# Mutating an antibody against an HTH hxlR-type protein

Our target was the HTH hxlR-type domain-containing protein from unclassified Candidatus Gracilibacteria.

Target sequence: MKKPIKQEITEHEKEYCPFTQLIHFLSKKWIIIIIKSISDGCKSFSTIEKNLVGVNPRILSNRLKELQEMGFVKKKIISETPLKAIYCLTKKGESLSKHIDSISSWAKENMKK

Starting antibody Fv, numbered sequentially along each chain: VH: QVQLQESGPGLVKPSETLSLTCTVSGFSPTSYNVHWVRQAPGKGLEWLGVIDTSGSTNYNTPFTSRLTISVDTSKNQFSLKLSSVTAADTAVYYCARFGLFALDHWGQGTLVTVSS VL: EIVLTQSPDFQSVTPKEKVTITCRASQSVEYYLHWYQQKPDQSPKLLIKHASELESGIPSRFSGSGSGTDFTLTINSLEAEDAATYYCQQNFGDTFTFGQGTKLEIK

The predicted pose of the binder on its target:
Amino acid sequence: MKKPIKQEITEHEKEYCPFTQLIHFLSKKWIIIIIKSISDGCKSFSTIEKNLVGVNPRILSNRLKELQEMGFVKKKIISETPLKAIYCLTKKGESLSKHIDSISSWAKENMKK
Amino acid sequence: QVQLQESGPGLVKPSETLSLTCTVSGFSPTSYNVHWVRQAPGKGLEWLGVIDTSGSTNYNTPFTSRLTISVDTSKNQFSLKLSSVTAADTAVYYCARFGLFALDHWGQGTLVTVSS
Amino acid sequence: EIVLTQSPDFQSVTPKEKVTITCRASQSVEYYLHWYQQKPDQSPKLLIKHASELESGIPSRFSGSGSGTDFTLTINSLEAEDAATYYCQQNFGDTFTFGQGTKLEIK
């Protein structure tokens, strides 16, 4: 197993490191903003899109799919005619959102220049 | 020691704009969503809307044309404006923080009476 | 809009009794259901989040259960200080909604 204190990280070990995987994922445009947009409750696609000024709907759709694949978001169909869905954080996503808020608060206190 | 405190005029004339301020301490206004909820005398709680940490707002459907929620992060203050008020808008107005999955801290509330 | 209907609207209760309050949603809200207590002349106070998770500092006599459309708040041994109005609240849809409230008074 790789020691995290001081090491060279190979291409293969980067792929196994959960923290590195998560940081790369959270660095994707819109990911953190989407999580925060639904952090206080489930939201429709249109409400999320309104909150993400300038987002391309195709990009938003792809980001929501990626969040679902990572287990942070779940989609629920609430109407078929017209098709309506809502997006909710899973318990895992809610926990991640809490940690994101902690880091954000820390950064605001400690990274002012 | 998270605190929220509503303030504003207690009396507003019909057709005018109700303006309230929520001053917060013990947390950064850029780190938590803040909601507004009101309660008419002797009645239940009614959700008005929210402002998120990016400054985006979502309003309860009946209020979308009259309600404005905003934040001044330099003053640790949230604001609510409700235009074209009537007697039906008489209520105690609360601001509340969305914390760990629910509204975990509430202000004391401020009564606003709409009367001639 | 997701309508939350509480039952009963009002109940006069004796200390030490077990009290049950229900909240029924017009459509499934899964576990996105929370309970608040409001004592006379006070602001609401969070009791239970996610249907059953007791908020820190809330006495263990309070509990919540349910999922989907039917939810219950239970006070296992009522104390005099529990005289209050209780509200359920959902955040499953785009907007928050509250139940109409259940007022408990001490006999």

All the structures and binding effects here were predicted by computation, and none was measured.

## Heavy Asp52 to Ala, heavy Gly99 to His

The predicted verdict on our first mutant was a severely impaired binder. Heavy Asp52 had only grazed target Asn51, and heavy Gly99 had no stable partner. Replacing glycine may have strained CDR-H3, but with no reliable model of the complex, we could blame neither mutation.

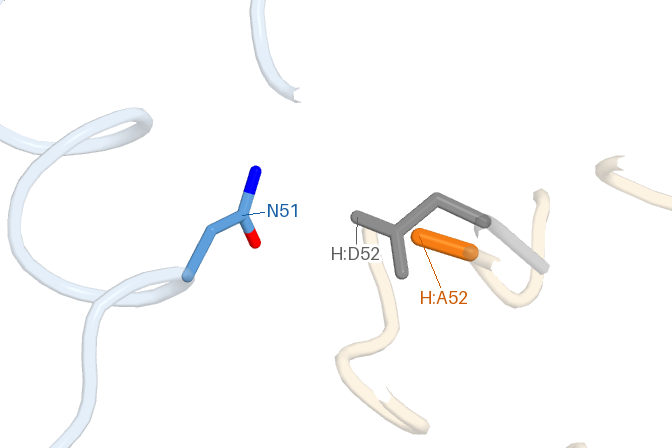
Heavy Asp52 to Ala near target Asn51, with the old side chain gray, the new one orange and target residues blue. These views use one predicted model apiece and draw its polar contacts as dashes; some don't hold up in repeat predictions, and the text doesn't count them.

## Heavy Asp52 to His, heavy Thr53 to Gln

As far as predicted binding went, this CDR-H2 pair was neutral. At previously marginal positions, histidine settled against target Cys42 and Asn51, and glutamine hydrogen-bonded to target Asp40. But the antibody shifted, and heavy Asn33 and His35 lost their bonds to that aspartate, perhaps cancelling the gains.

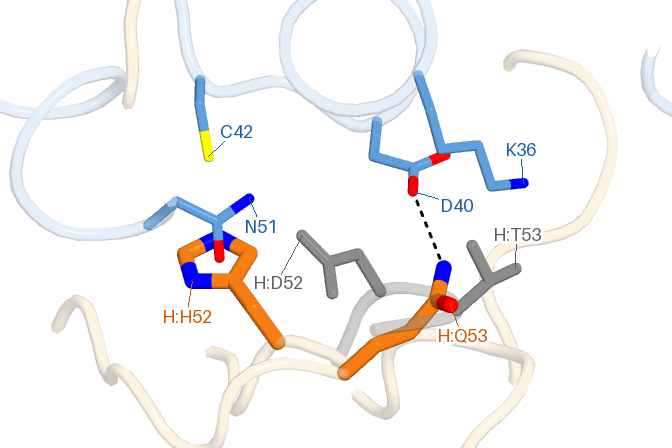
Heavy Asp52 to His and Thr53 to Gln, with target Lys36, Asp40, Cys42 and Asn51.

## Heavy Thr53 to Glu, light Phe96 to Asn

Owing to these mutations, the modelled complex weakened sharply, leaving no trustworthy structure. Heavy Thr53 had brushed target Lys36, while light Phe96 had rested against target Asp40. Losing that aromatic cover may have mattered, though we could not separate the two changes.

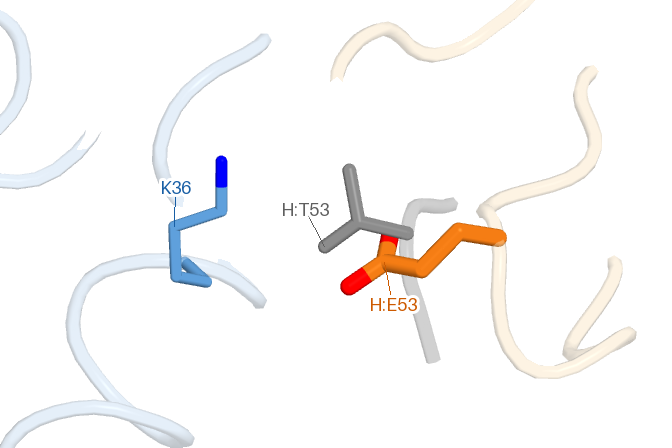
Heavy Thr53 to Glu beside target Lys36.

## Heavy Leu100 to Met, light Tyr31 to Phe

Against the reference, still our starting design, the computed binding outcome was a wash. Methionine lay against target Lys98 as the similarly hydrophobic leucine had, while the light-chain ring loosened its contact with target Lys91. Elsewhere, one backbone hydrogen bond appeared and another vanished.

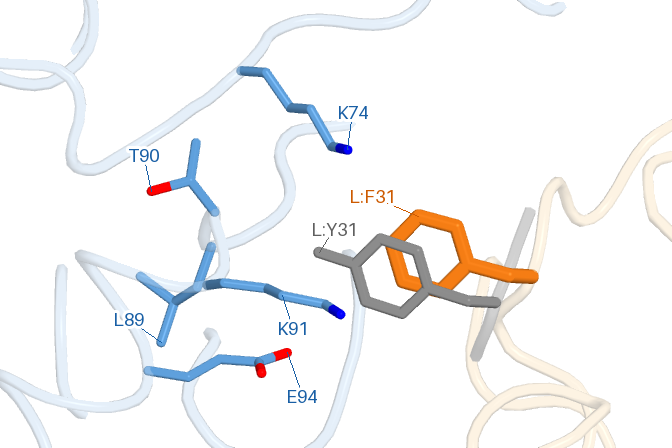
Light Tyr31 to Phe, with target Lys74, Lys91 and Glu94.

## Heavy Phe101 to Tyr, light Phe96 to Trp

If both mutations were made, the prediction said, binding would probably improve. Tyrosine kept the old ring's contact with target Glu94. Tryptophan still covered target Asp40 and added a hydrogen bond to its backbone, something a phenylalanine ring cannot donate. That plausibly helped, although neither change was tested alone. This became our reference.

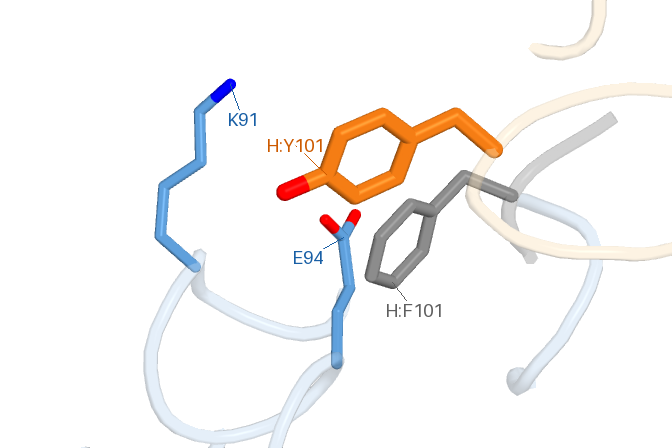
Heavy Phe101 to Tyr, with target Lys91 and Glu94.

## Heavy Ser31 to Asn, heavy Tyr32 to Glu

Here the predicted verdict was an impaired binder. In CDR-H1, position 31 traded a hydrogen bond with target Asp101 for one with target Ser105. Glutamate formed a salt bridge to target Lys98, which tyrosine had only skimmed, but it also approached the negative Asp101. Repulsion may have outweighed attraction.

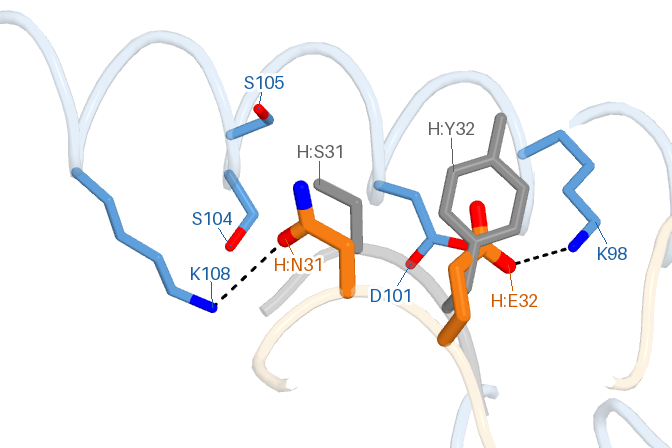
Heavy Ser31 to Asn and Tyr32 to Glu, with target Lys98, Asp101 and Ser105.

## Heavy Phe98 to Arg, light His50 to Lys

For predicted binding, this pair was detrimental. Arginine added a salt bridge to the existing packing against target Asp40, and lysine turned a faint contact with target Glu94 into another. However, heavy position 98 lost its backbone bond to target Lys98. The new bridges perhaps failed to repay the cost of stripping water from charged groups.

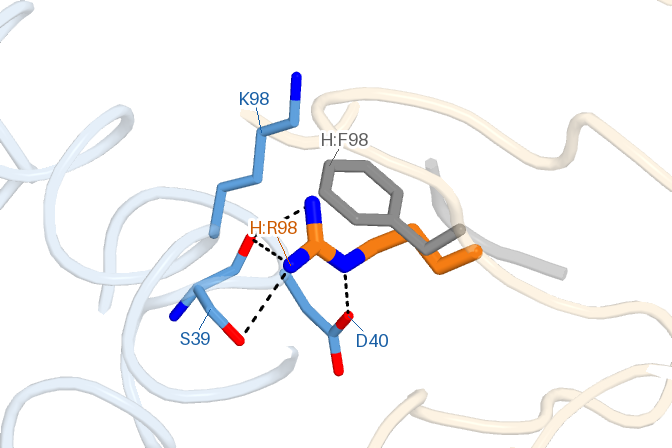
Heavy Phe98 to Arg, with target Ser39, Asp40 and Lys98.

## Heavy Asp52 to Ala, heavy Phe98 to Val, light Gly93 to Leu

With these three mutations, the modelled complex strengthened, and we had a new reference. The antibody repositioned: alanine met target Asn51 where aspartate had made little contact, valine replaced phenylalanine against target Asp40, and leucine, like glycine, scarcely reached the target. The smaller heavy-chain residues may have allowed a better fit. Our first mutant had carried this same alanine, so suspicion there now fell on heavy His99.

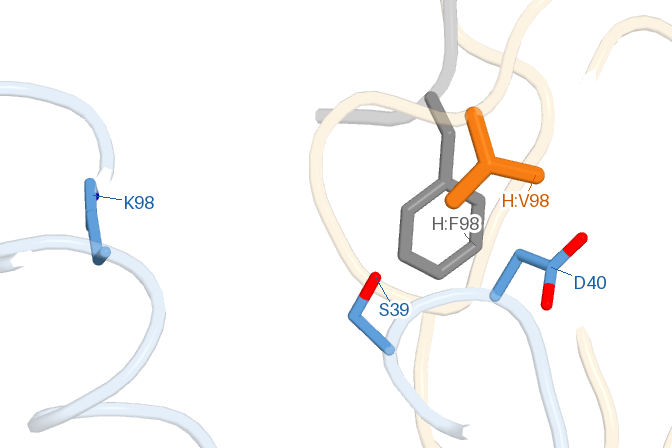
Heavy Phe98 to Val, with target Ser39, Asp40 and Lys98.

## Heavy Leu100 to Tyr, light Glu30 to Gly, light Asn91 to Thr

Relative to that reference, the expected binding outcome was a large loss. Leucine had touched target Glu94, glutamate had paired with target Lys74 and Lys76, and asparagine had bonded to the backbone of target Asp40 and Cys42. No dependable structure emerged to tell us which change mattered.

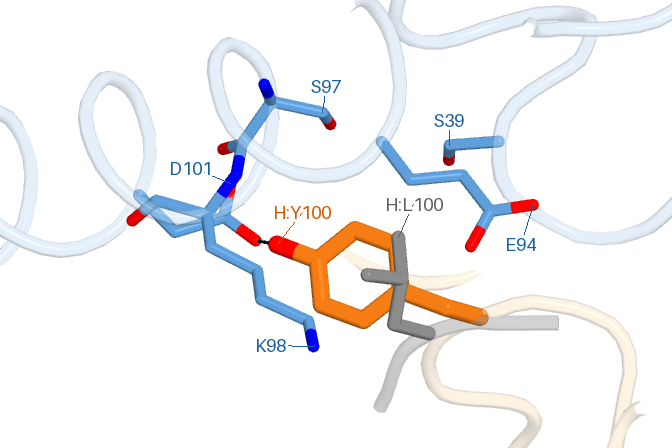
Heavy Leu100 to Tyr, with target Glu94, Ser97 and Lys98.

## Heavy Ser56 to Gly, heavy Tyr101 to Phe

Were these two made, binding was predicted to improve, and both were carried forward. Glycine largely gave up serine's contacts with target Lys50 and Asn51. Phenylalanine lost tyrosine's hydrogen bonds to the backbone of target Ile38 and Leu89, but gained packing against target Ser97 and Lys98. That helix face may suit a plain ring. The reversal also hinted that light Trp96 had driven the earlier gain.

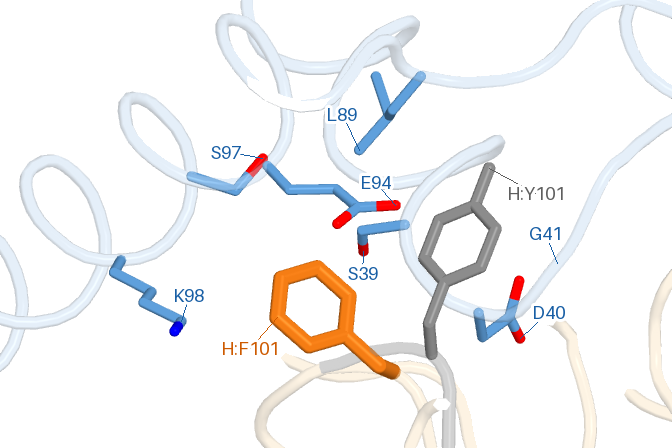
Heavy Tyr101 to Phe, with target Ser39, Leu89, Glu94, Ser97 and Lys98.

## Heavy Phe101 to Tyr, light Tyr31 to Phe

The computed verdict on this mutant was a poorer binder. Heavy Tyr101 regained its bond to target Leu89 but left target Ser97 and Lys98. Light position 31 lost its packing against target Lys91 and Glu94 and its hydrogen bond to the latter. Its hydroxyl, apparently dispensable earlier, may by now have acquired a job.

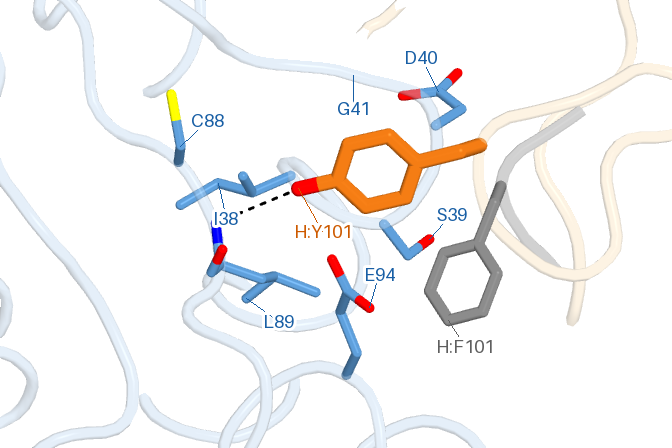
Heavy Phe101 to Tyr, with target Ser39, Gly41, Leu89 and Glu94.

## Heavy Val98 to His, light Glu30 to Asp, light Asn91 to Thr

As for predicted binding, this trio was strongly detrimental. Histidine kept valine's contact with target Asp40, and aspartate paired with target Lys74 as well as Lys76. Threonine, however, lost asparagine's hold on target Gly41 and the Asp40 backbone, and heavy His35 also released Asp40. Disruption around that target loop seemed the likeliest cause.

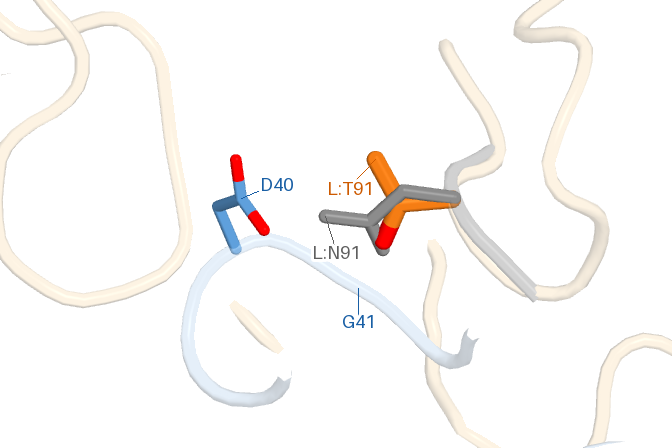
Light Asn91 to Thr, with target Asp40 and Gly41.

## Heavy Asn58 to Asp, light Glu30 to Gly, light Asn91 to Thr

Owing to these changes, the predicted complex became much weaker. Heavy position 58 exchanged contact with target Thr47 for a salt bridge to target Lys50, while glycine surrendered the bridge to target Lys76. Again, threonine kept the backbone bond to target Cys42 but let go of Asp40 and Gly41.

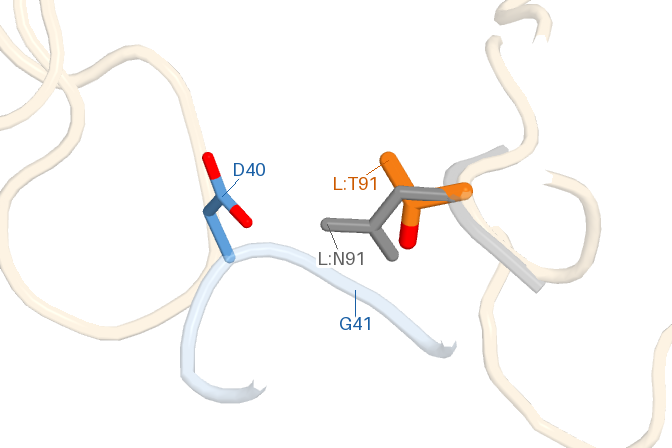
Light Asn91 to Thr beside target Asp40 and Gly41.

## Heavy Val98 to Phe, light Asn91 to Thr

Compared with the reference, the computed outcome was a steep loss of binding, with no credible bound structure. Both original residues had contacted target Asp40. Earlier references had accommodated heavy Phe98, whereas every mutant with light Thr91 had fared badly. Though never tested alone, threonine was probably too short to replace the amide.

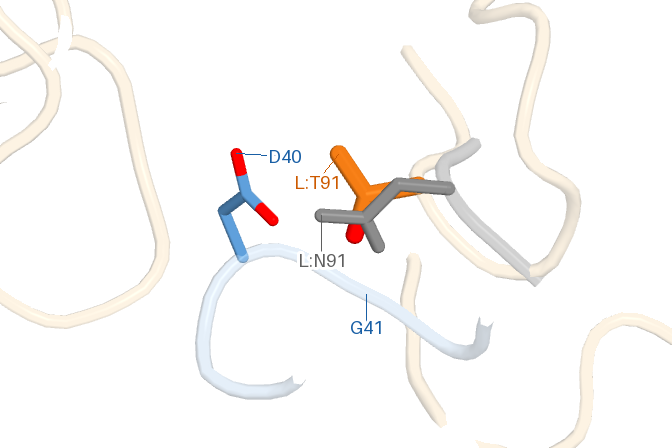
Light Asn91 to Thr near target Asp40 and Gly41.

## Heavy Ala52 to Leu, heavy Phe101 to Trp

If both residues were enlarged this way, binding was expected to be badly compromised. Leucine reached target Cys42 as well as Asn51, but tryptophan lost the backbone bond to target Ser39 and the contact with Ser97. Heavy Asn33 and His35 also lost their bonds to target Asp40. Our second mutant had tolerated that, perhaps because its glutamine supplied a replacement.

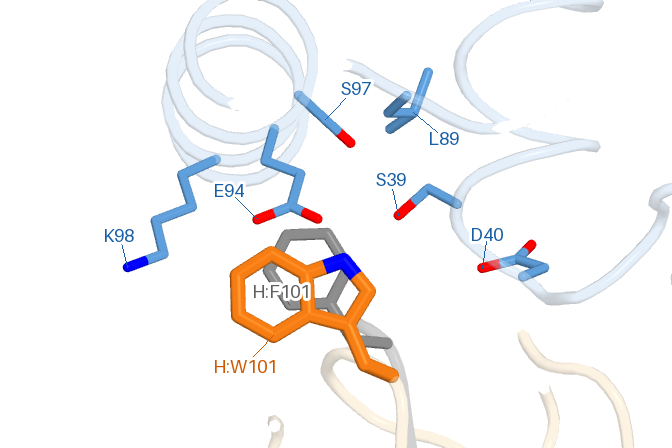
Heavy Phe101 to Trp, with target Ser39, Asp40, Glu94, Ser97 and Lys98.

## What this target wanted from a binder

The best design was the tenth mutant, predicted to bind far better than the start. It carried heavy Asp52 to Ala, Ser56 to Gly and Phe98 to Val, with light Gly93 to Leu and Phe96 to Trp.

Final sequence: VH: QVQLQESGPGLVKPSETLSLTCTVSGFSPTSYNVHWVRQAPGKGLEWLGVIATSGGTNYNTPFTSRLTISVDTSKNQFSLKLSSVTAADTAVYYCARVGLFALDHWGQGTLVTVSS VL: EIVLTQSPDFQSVTPKEKVTITCRASQSVEYYLHWYQQKPDQSPKLLIKHASELESGIPSRFSGSGSGTDFTLTINSLEAEDAATYYCQQNFLDTWTFGQGTKLEIK

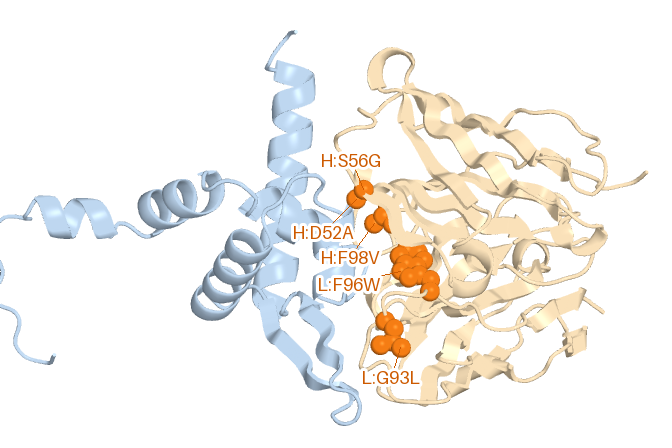
The final complex, with the target pale blue, the binder pale orange and side chains differing from the start as orange spheres.

So what did the predictions favor? Because mutations always came in groups, these preferences were inferences. Above all, they favored surrounding the target loop from Asp40 to Cys42 with hydrogen-bonding residues at heavy Asn33, heavy His35 and light Asn91, backed by compact heavy Val98 and aromatic light Trp96.

Along the target helix from Glu94 to Asp101, they favored hydrophobic heavy Leu100 and Phe101, flanked by hydrogen bonds from heavy Tyr32 and light Tyr31. Small residues suited heavy positions 52 and 56, near target Asn51. The best design also retained acidic light Glu30 beside target Lys76, aromatic light Tyr32 and Phe92 against target Cys42, and light Asp94 bonded to target Ser44 and Thr47, though the last three were never varied.

The predictions disfavored combinations with threonine at light 91, asparagine at light 96, histidine at heavy 99, tryptophan at heavy 101, arginine or histidine at heavy 98, or an acid near target Asp101. New salt bridges were no guarantee of better predicted binding.